Substitutions in an antibody Fv against an HPr domain-containing protein

The target is an HPr domain-containing protein from an unclassified member of Candidatus Omnitrophota.

Target sequence: MKVKKKMRVRAKLGLHARPAAMFVEAANKFISKIRVRKDDLVVDGKSILNILMLGVECGDEILVEAEGEDAHQAVETLQEIVDKEDV

Starting Fv, with each chain numbered sequentially: VH: EVQLQQSGPGLVKPSQTLSLTCAISGDSISGTFVMWNWIRQSPSRGLEWLGRTVGAEDALNDYAVSVKSRITINPDTSKNQFSLQLNSVTPEDTAVYYCARLQFSLDDPLGVRGLDVWGQGTMVTVSS VL: QAVVTQPASVSGSPGQSITISCTGTSSKIFRRYLVSWYQQHPGKAPKLIIYENNKRPSGISYRFSGSKSGNTASLTISGLQAEDEANYYCSSGGGRTSFGGGTKVTVL

All structures and binding effects here are predictions from computer-modelled interfaces, not measurements.

Step 1. Heavy-chain D107G and light-chain G94P together are expected to reduce affinity. In the starting design, D107 in CDR-H3 forms a salt bridge with target R18, and the backbone of G94 in CDR-L3 hydrogen bonds to target E57. The variant cannot be placed reliably, so its contacts are unknown. Glycine removes the charge, while proline stiffens the loop and lacks a backbone NH; either could matter. The starting design remains the current lead.

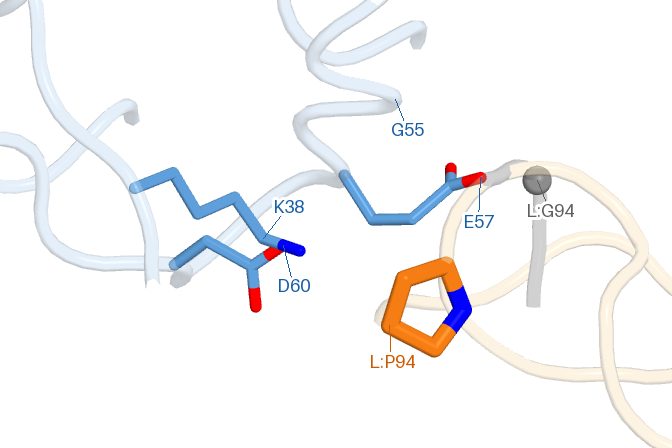
Light-chain G94P, laid onto the earlier pose near target G55 and E57, with the old side chain gray, the new one orange and target residues blue. Here and below, any dashes link polar atoms that lie close in one sampled model; the discussion ignores those that don't recur across predictions.

Step 2. With light-chain Y33R and G94H, predicted affinity is far higher. Y33 in CDR-L1 lies against target E57 and D60 and hydrogen bonds to D60. Arginine forms salt bridges with both and adds a hydrogen bond to the backbone of target C58, so a positive charge appears to suit this acidic patch. H94 retains the backbone bond to E57 and adds side-chain contact with target H16 and E57. The salt bridge from heavy-chain D107 disappears, suggesting that it is dispensable. The substitutions share the credit, and both enter the current lead.

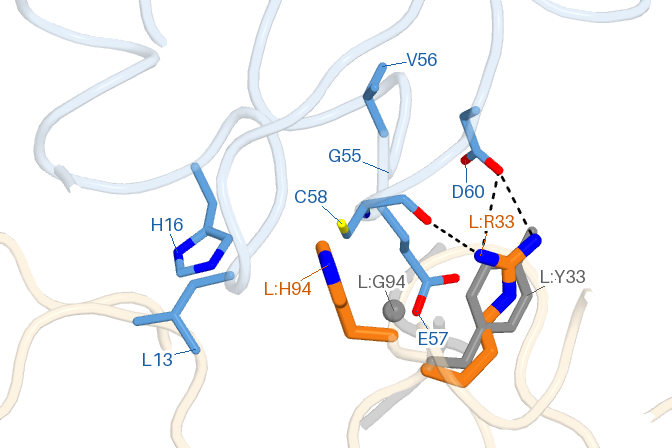
Light-chain Y33R and G94H beside target H16, E57, C58 and D60.

Step 3. Heavy-chain F104I comes out behind in the prediction. The phenylalanine, in CDR-H3, rests against target H16 and L52. Isoleucine touches H16 and A17 but misses L52, and heavy-chain L60 loses its packing against target N50 and M53. Both side chains are hydrophobic, so the difference probably lies in shape: a broad ring spans this surface better than a shorter, branched chain. F104 stays.

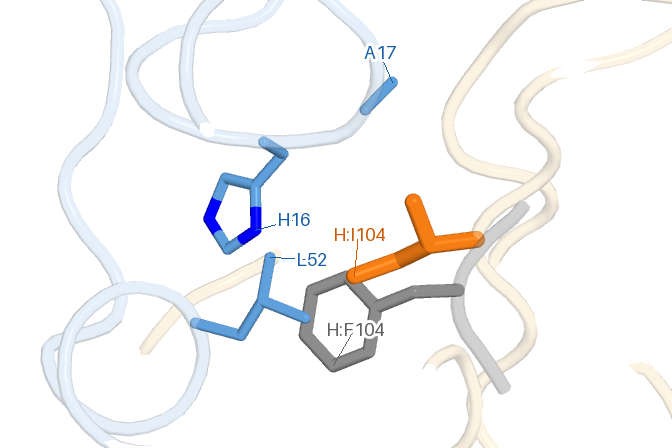
Heavy-chain F104I with target H16, A17 and L52.

Step 4. Heavy-chain L60V and L110G, combined with light-chain R31K, are expected to help. L60 in CDR-H2 sits against target V43, N50 and M53, whereas valine only grazes that area. In CDR-H3, L110 contacts target A17 and R18, and glycine merely brushes L13 and H16. Light-chain position 31 has no lasting target contact in either form. Heavy-chain V54 gains packing against target L49, so smaller side chains may let the loops settle differently, but the contacts do not clearly explain the gain. All three substitutions are carried forward.

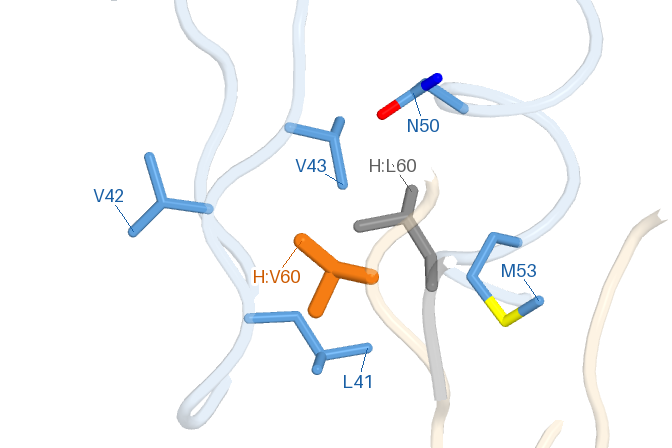
Heavy-chain L60V near target L41, V43, N50 and M53.

Step 5. The design with heavy-chain P109R is more likely to bind, by the model. This CDR-H3 position is peripheral: proline skims target L13 and H16, and arginine skims H16 and V87. The clearer changes lie elsewhere. Heavy-chain V60 gains a backbone hydrogen bond to target N50 and packs against M53, and light-chain H94 adds a side-chain hydrogen bond to target E57, although heavy-chain M35 and R52 lose some packing. The benefit is probably indirect, perhaps from releasing proline's constraint on the loop. This variant becomes the current lead.

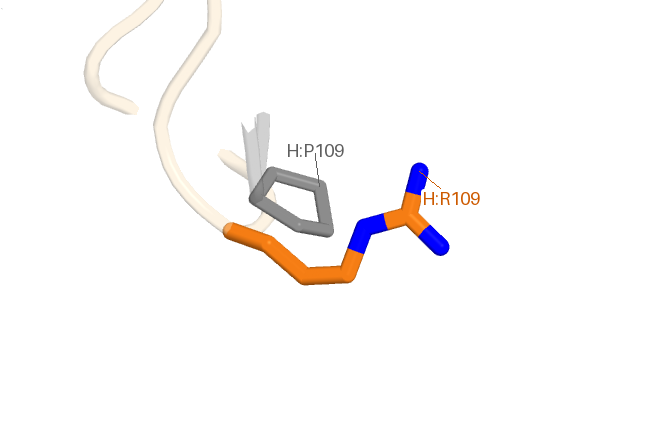
Heavy-chain P109R, with no target residue close enough to be drawn.

Step 6. Heavy-chain M35V, V54P and V112W leave predicted affinity much lower. M35 in CDR-H1 reaches target M53, which the shorter valine cannot do. V54 in CDR-H2 covers target L49 and M53, but proline retains only M53. Tryptophan at 112 in CDR-H3 turns a glancing contact into packing against target H16 and G55, while heavy-chain F104 loses H16. Thinner coverage of the target's hydrophobic helix may outweigh the new contacts, though the effects cannot be separated here. None is kept.

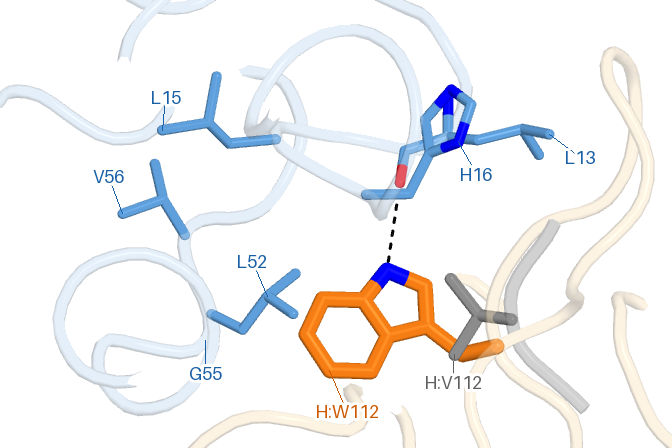
Heavy-chain V112W near target L13, H16 and G55.

Step 7. Combining heavy-chain M35V and F104I with light-chain L34S is expected to hurt considerably. V35 again falls short of target M53, and I104 contacts target A17 and L52 but gives up H16. L34 in CDR-L1 lies against target L13, which the small, polar serine hardly reaches. Light-chain E52 also loses L13. Each substitution shrinks a nonpolar side chain at the interface, so the losses plausibly add up. The current lead is unchanged.

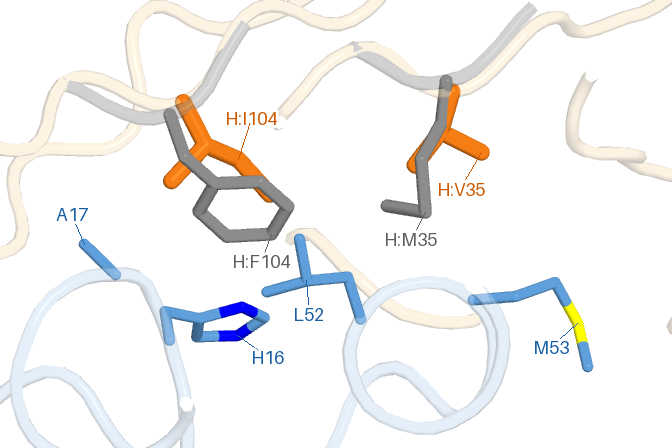
Heavy-chain F104I and M35V with target H16, A17, L52 and M53.

Step 8. Heavy-chain F104I, now alone on the current lead, again makes binding less likely by the model. Isoleucine contacts only target A17, giving up both H16 and L52, and heavy-chain V60 loses its backbone bond to target N50. Across its trials isoleucine shifts about, but never bridges H16 and L52 as the ring does. Phenylalanine is retained.

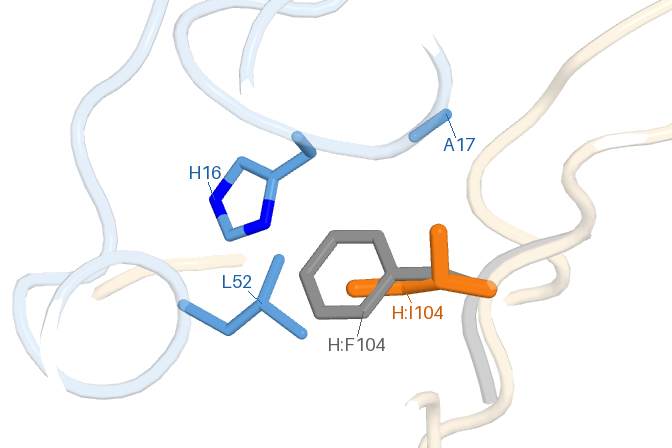
Heavy-chain F104I beside target H16, A17 and L52.

Step 9. The variant carrying heavy-chain M35I, V54L and G55F comes out far behind in the prediction. The direct contacts do not explain this: I35 holds target M53 and adds L52, L54 covers target L49 and M53 as valine does, and position 55 in CDR-H2 only brushes L49 either way. Elsewhere, heavy-chain T32 loses target I48 and V60 loses its bond to N50. Extra bulk, or the loss of a flexible glycine, may distort CDR-H2. The set is dropped.

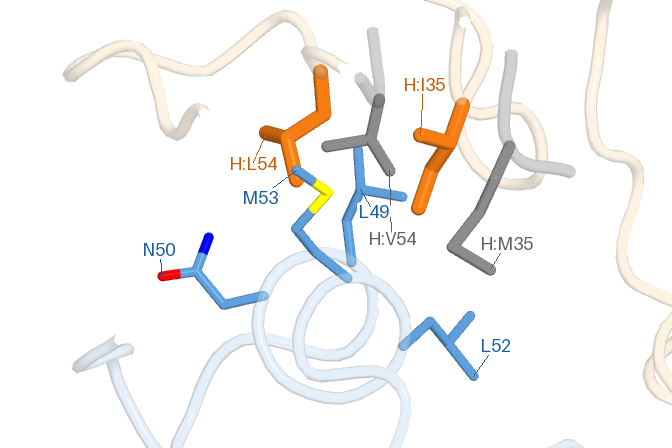
Heavy-chain V54L and M35I with target L49, L52 and M53.

Step 10. Heavy-chain G55H and F104E with light-chain R33G are expected to reduce affinity sharply. H55 lacks even glycine's faint contact with target L49. E104 hydrogen bonds to target H16 and still touches L52, but places a charge against a nonpolar side chain. G33 forfeits the salt bridges to target E57 and D60 and the bond to the C58 backbone. Heavy-chain F33 also loses target A17 and L52. With both polar and hydrophobic contacts disturbed, no single substitution can be blamed, and none is adopted.

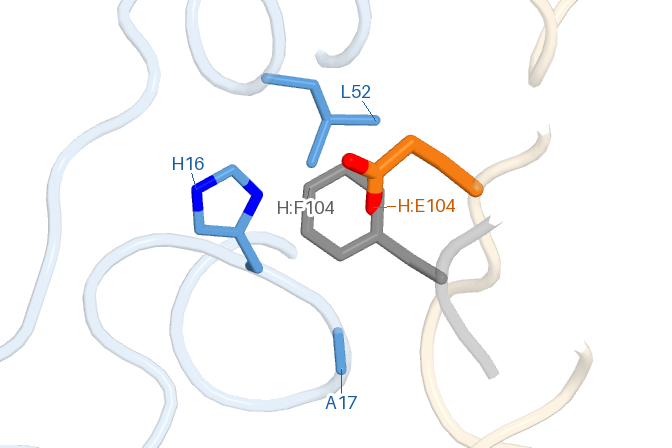
Heavy-chain F104E near target H16, A17 and L52.

Step 11. For heavy-chain F33V and G55M, predicted affinity is much lower. F33 in CDR-H1 spans target A17 and L52, whereas valine reaches neither and only grazes L49. M55 makes no more contact with L49 than glycine does. Losing the ring is a plausible cause. However, every replacement of G55 occurs in a design that fares badly, always with other substitutions, so the glycine may matter too. The current lead stands.

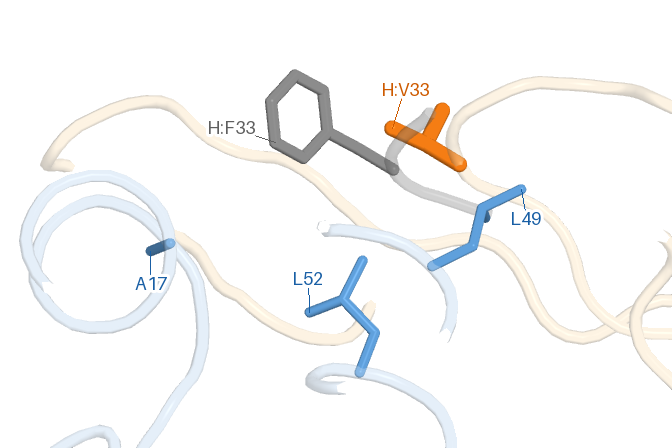
Heavy-chain F33V with target A17, L49 and L52.

Step 12. Light-chain G95N is expected to hurt. G95 in CDR-L3 hydrogen bonds through its backbone to target E57. Asparagine preserves that bond, adds one to the backbone of target G55, and lies against G55 and E57. These added contacts do not account for the result. The loop may need a conformation that glycine adopts more easily, or burying the amide may cost more than it returns. G95 stays.

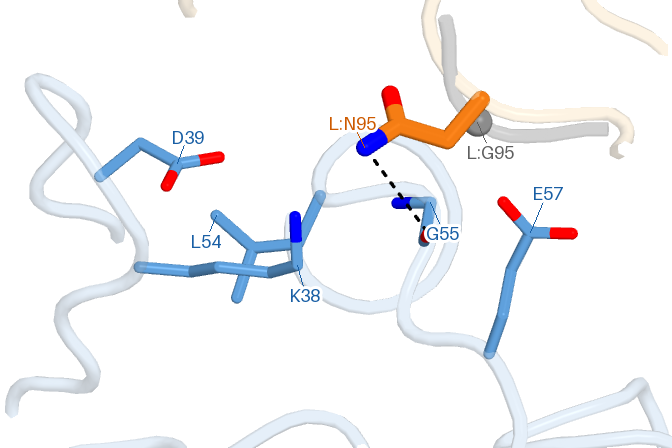
Light-chain G95N near target G55 and E57.

Step 13. With heavy-chain V54P alone, the design is far less likely to bind, by the model. As in step 6, proline keeps target M53 and loses L49. Heavy-chain V60 also loses its bond to target N50, and distant light-chain contacts with target L13 and E57 weaken. This spread suggests that proline alters CDR-H2 and the seating of the whole Fv. It could explain much of step 6, and valine is retained.

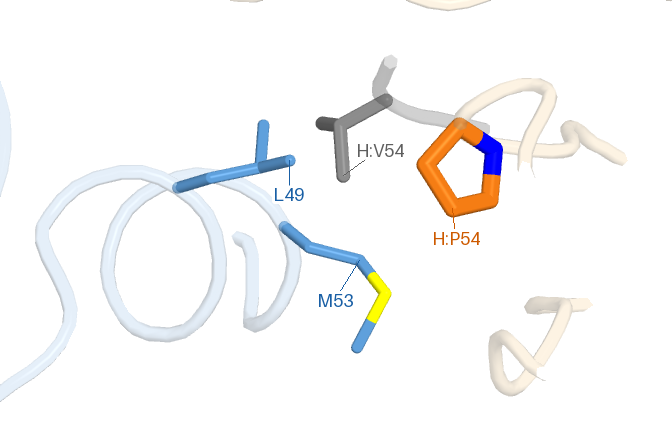
Heavy-chain V54P beside target L49 and M53.

Step 14. Light-chain H94A comes out behind in the prediction. Alanine keeps the backbone bond to target E57 but loses histidine's side-chain hydrogen bond and packing there. Heavy-chain V60 also loosens from target N50 and M53. Since the backbone bond survives, the histidine side chain itself appears useful, consistent with a share in the gain at step 2. H94 remains.

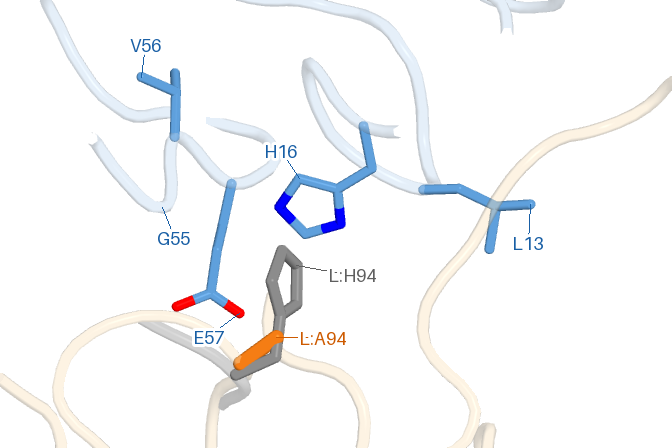
Light-chain H94A near target H16, G55 and E57.

Step 15. Heavy-chain N61L with light-chain R32H and G93R is expected to reduce affinity greatly. Position 61 in CDR-H2 skims target L41 and M53 before and after, and H32 in CDR-L1 touches target C58 as arginine does. R93 in CDR-L3 loses glycine's slight contact with target E57, forming no salt bridge despite its charge. The pose shifts, and heavy-chain contacts around target A17, V43 and I48 rearrange. Poorer overall seating is a possible explanation, though its source is unclear. These substitutions are discarded.

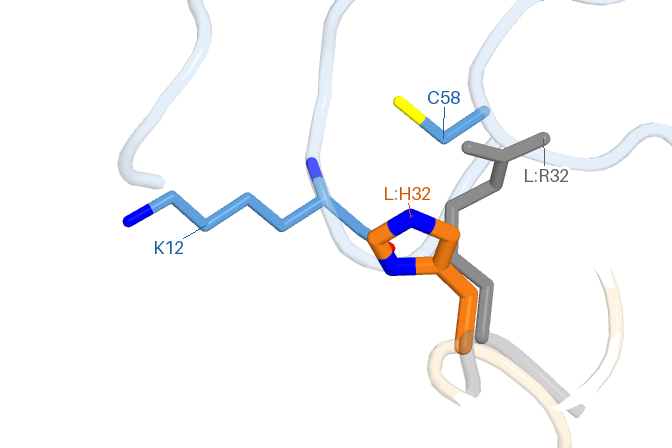
Light-chain R32H near target K12 and C58, with the old binder laid onto the new pose.

Step 16. Light-chain R33K leaves predicted affinity about the same. Lysine maintains the packing and salt bridge with target E57, but loses the bridge to D60 and the bond to the C58 backbone. Light-chain H94 also loses its side-chain bond to E57. A positive charge beside E57 therefore seems to matter more than arginine's wider network. The current lead keeps R33.

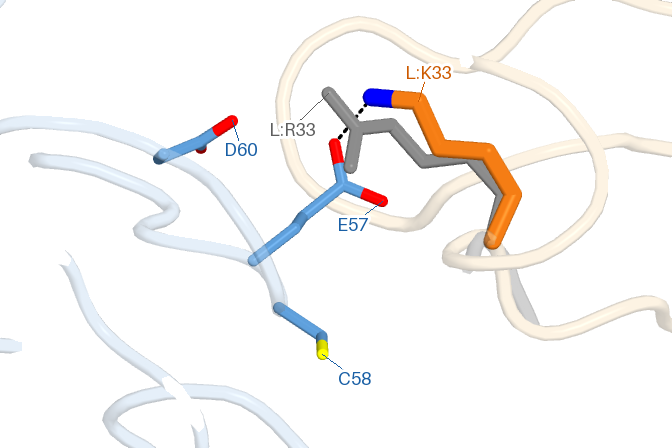
Light-chain R33K with target E57, C58 and D60.

The best design overall is the one from step 5, carrying heavy-chain L60V, P109R and L110G and light-chain R31K, Y33R and G94H. It comes out far ahead of the start in the prediction, and its modelled interface is moderately confident.

Final Fv: VH: EVQLQQSGPGLVKPSQTLSLTCAISGDSISGTFVMWNWIRQSPSRGLEWLGRTVGAEDAVNDYAVSVKSRITINPDTSKNQFSLQLNSVTPEDTAVYYCARLQFSLDDRGGVRGLDVWGQGTMVTVSS VL: QAVVTQPASVSGSPGQSITISCTGTSSKIFKRRLVSWYQQHPGKAPKLIIYENNKRPSGISYRFSGSKSGNTASLTISGLQAEDEANYYCSSGHGRTSFGGGTKVTVL

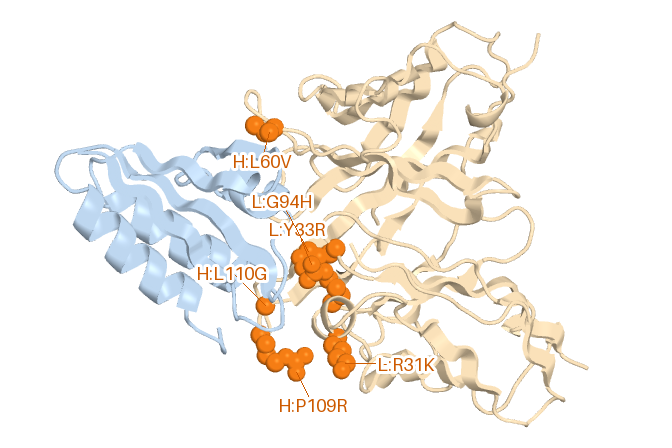
The whole final complex, with the target pale blue, the binder pale orange and side chains that differ from the start as orange spheres.

Against this target, the predictions favor a light chain that meets the acidic patch at E57 and D60 with arginine or lysine at position 33, histidine at 94 and glycine at 95. In the final model, light-chain L34 also covers target L13, while light-chain R96 and heavy-chain K68 pair with target D40, although those salt bridges are untested by substitution.

For the heavy chain, the predictions favor nonpolar side chains fitted to target H16, A17 and the helical face of L49, L52 and M53. The clearest cases are the aromatic ring at 104 and valine at 54; keeping F33, M35 and G55 is supported only by combined substitutions. V60 and G110 are favored as part of a set, and arginine is preferred to proline at 109. The predictions argue against proline at heavy-chain 54, shrinking the hydrophobic side chains that cover these target residues, and replacing loop glycines merely to add contacts.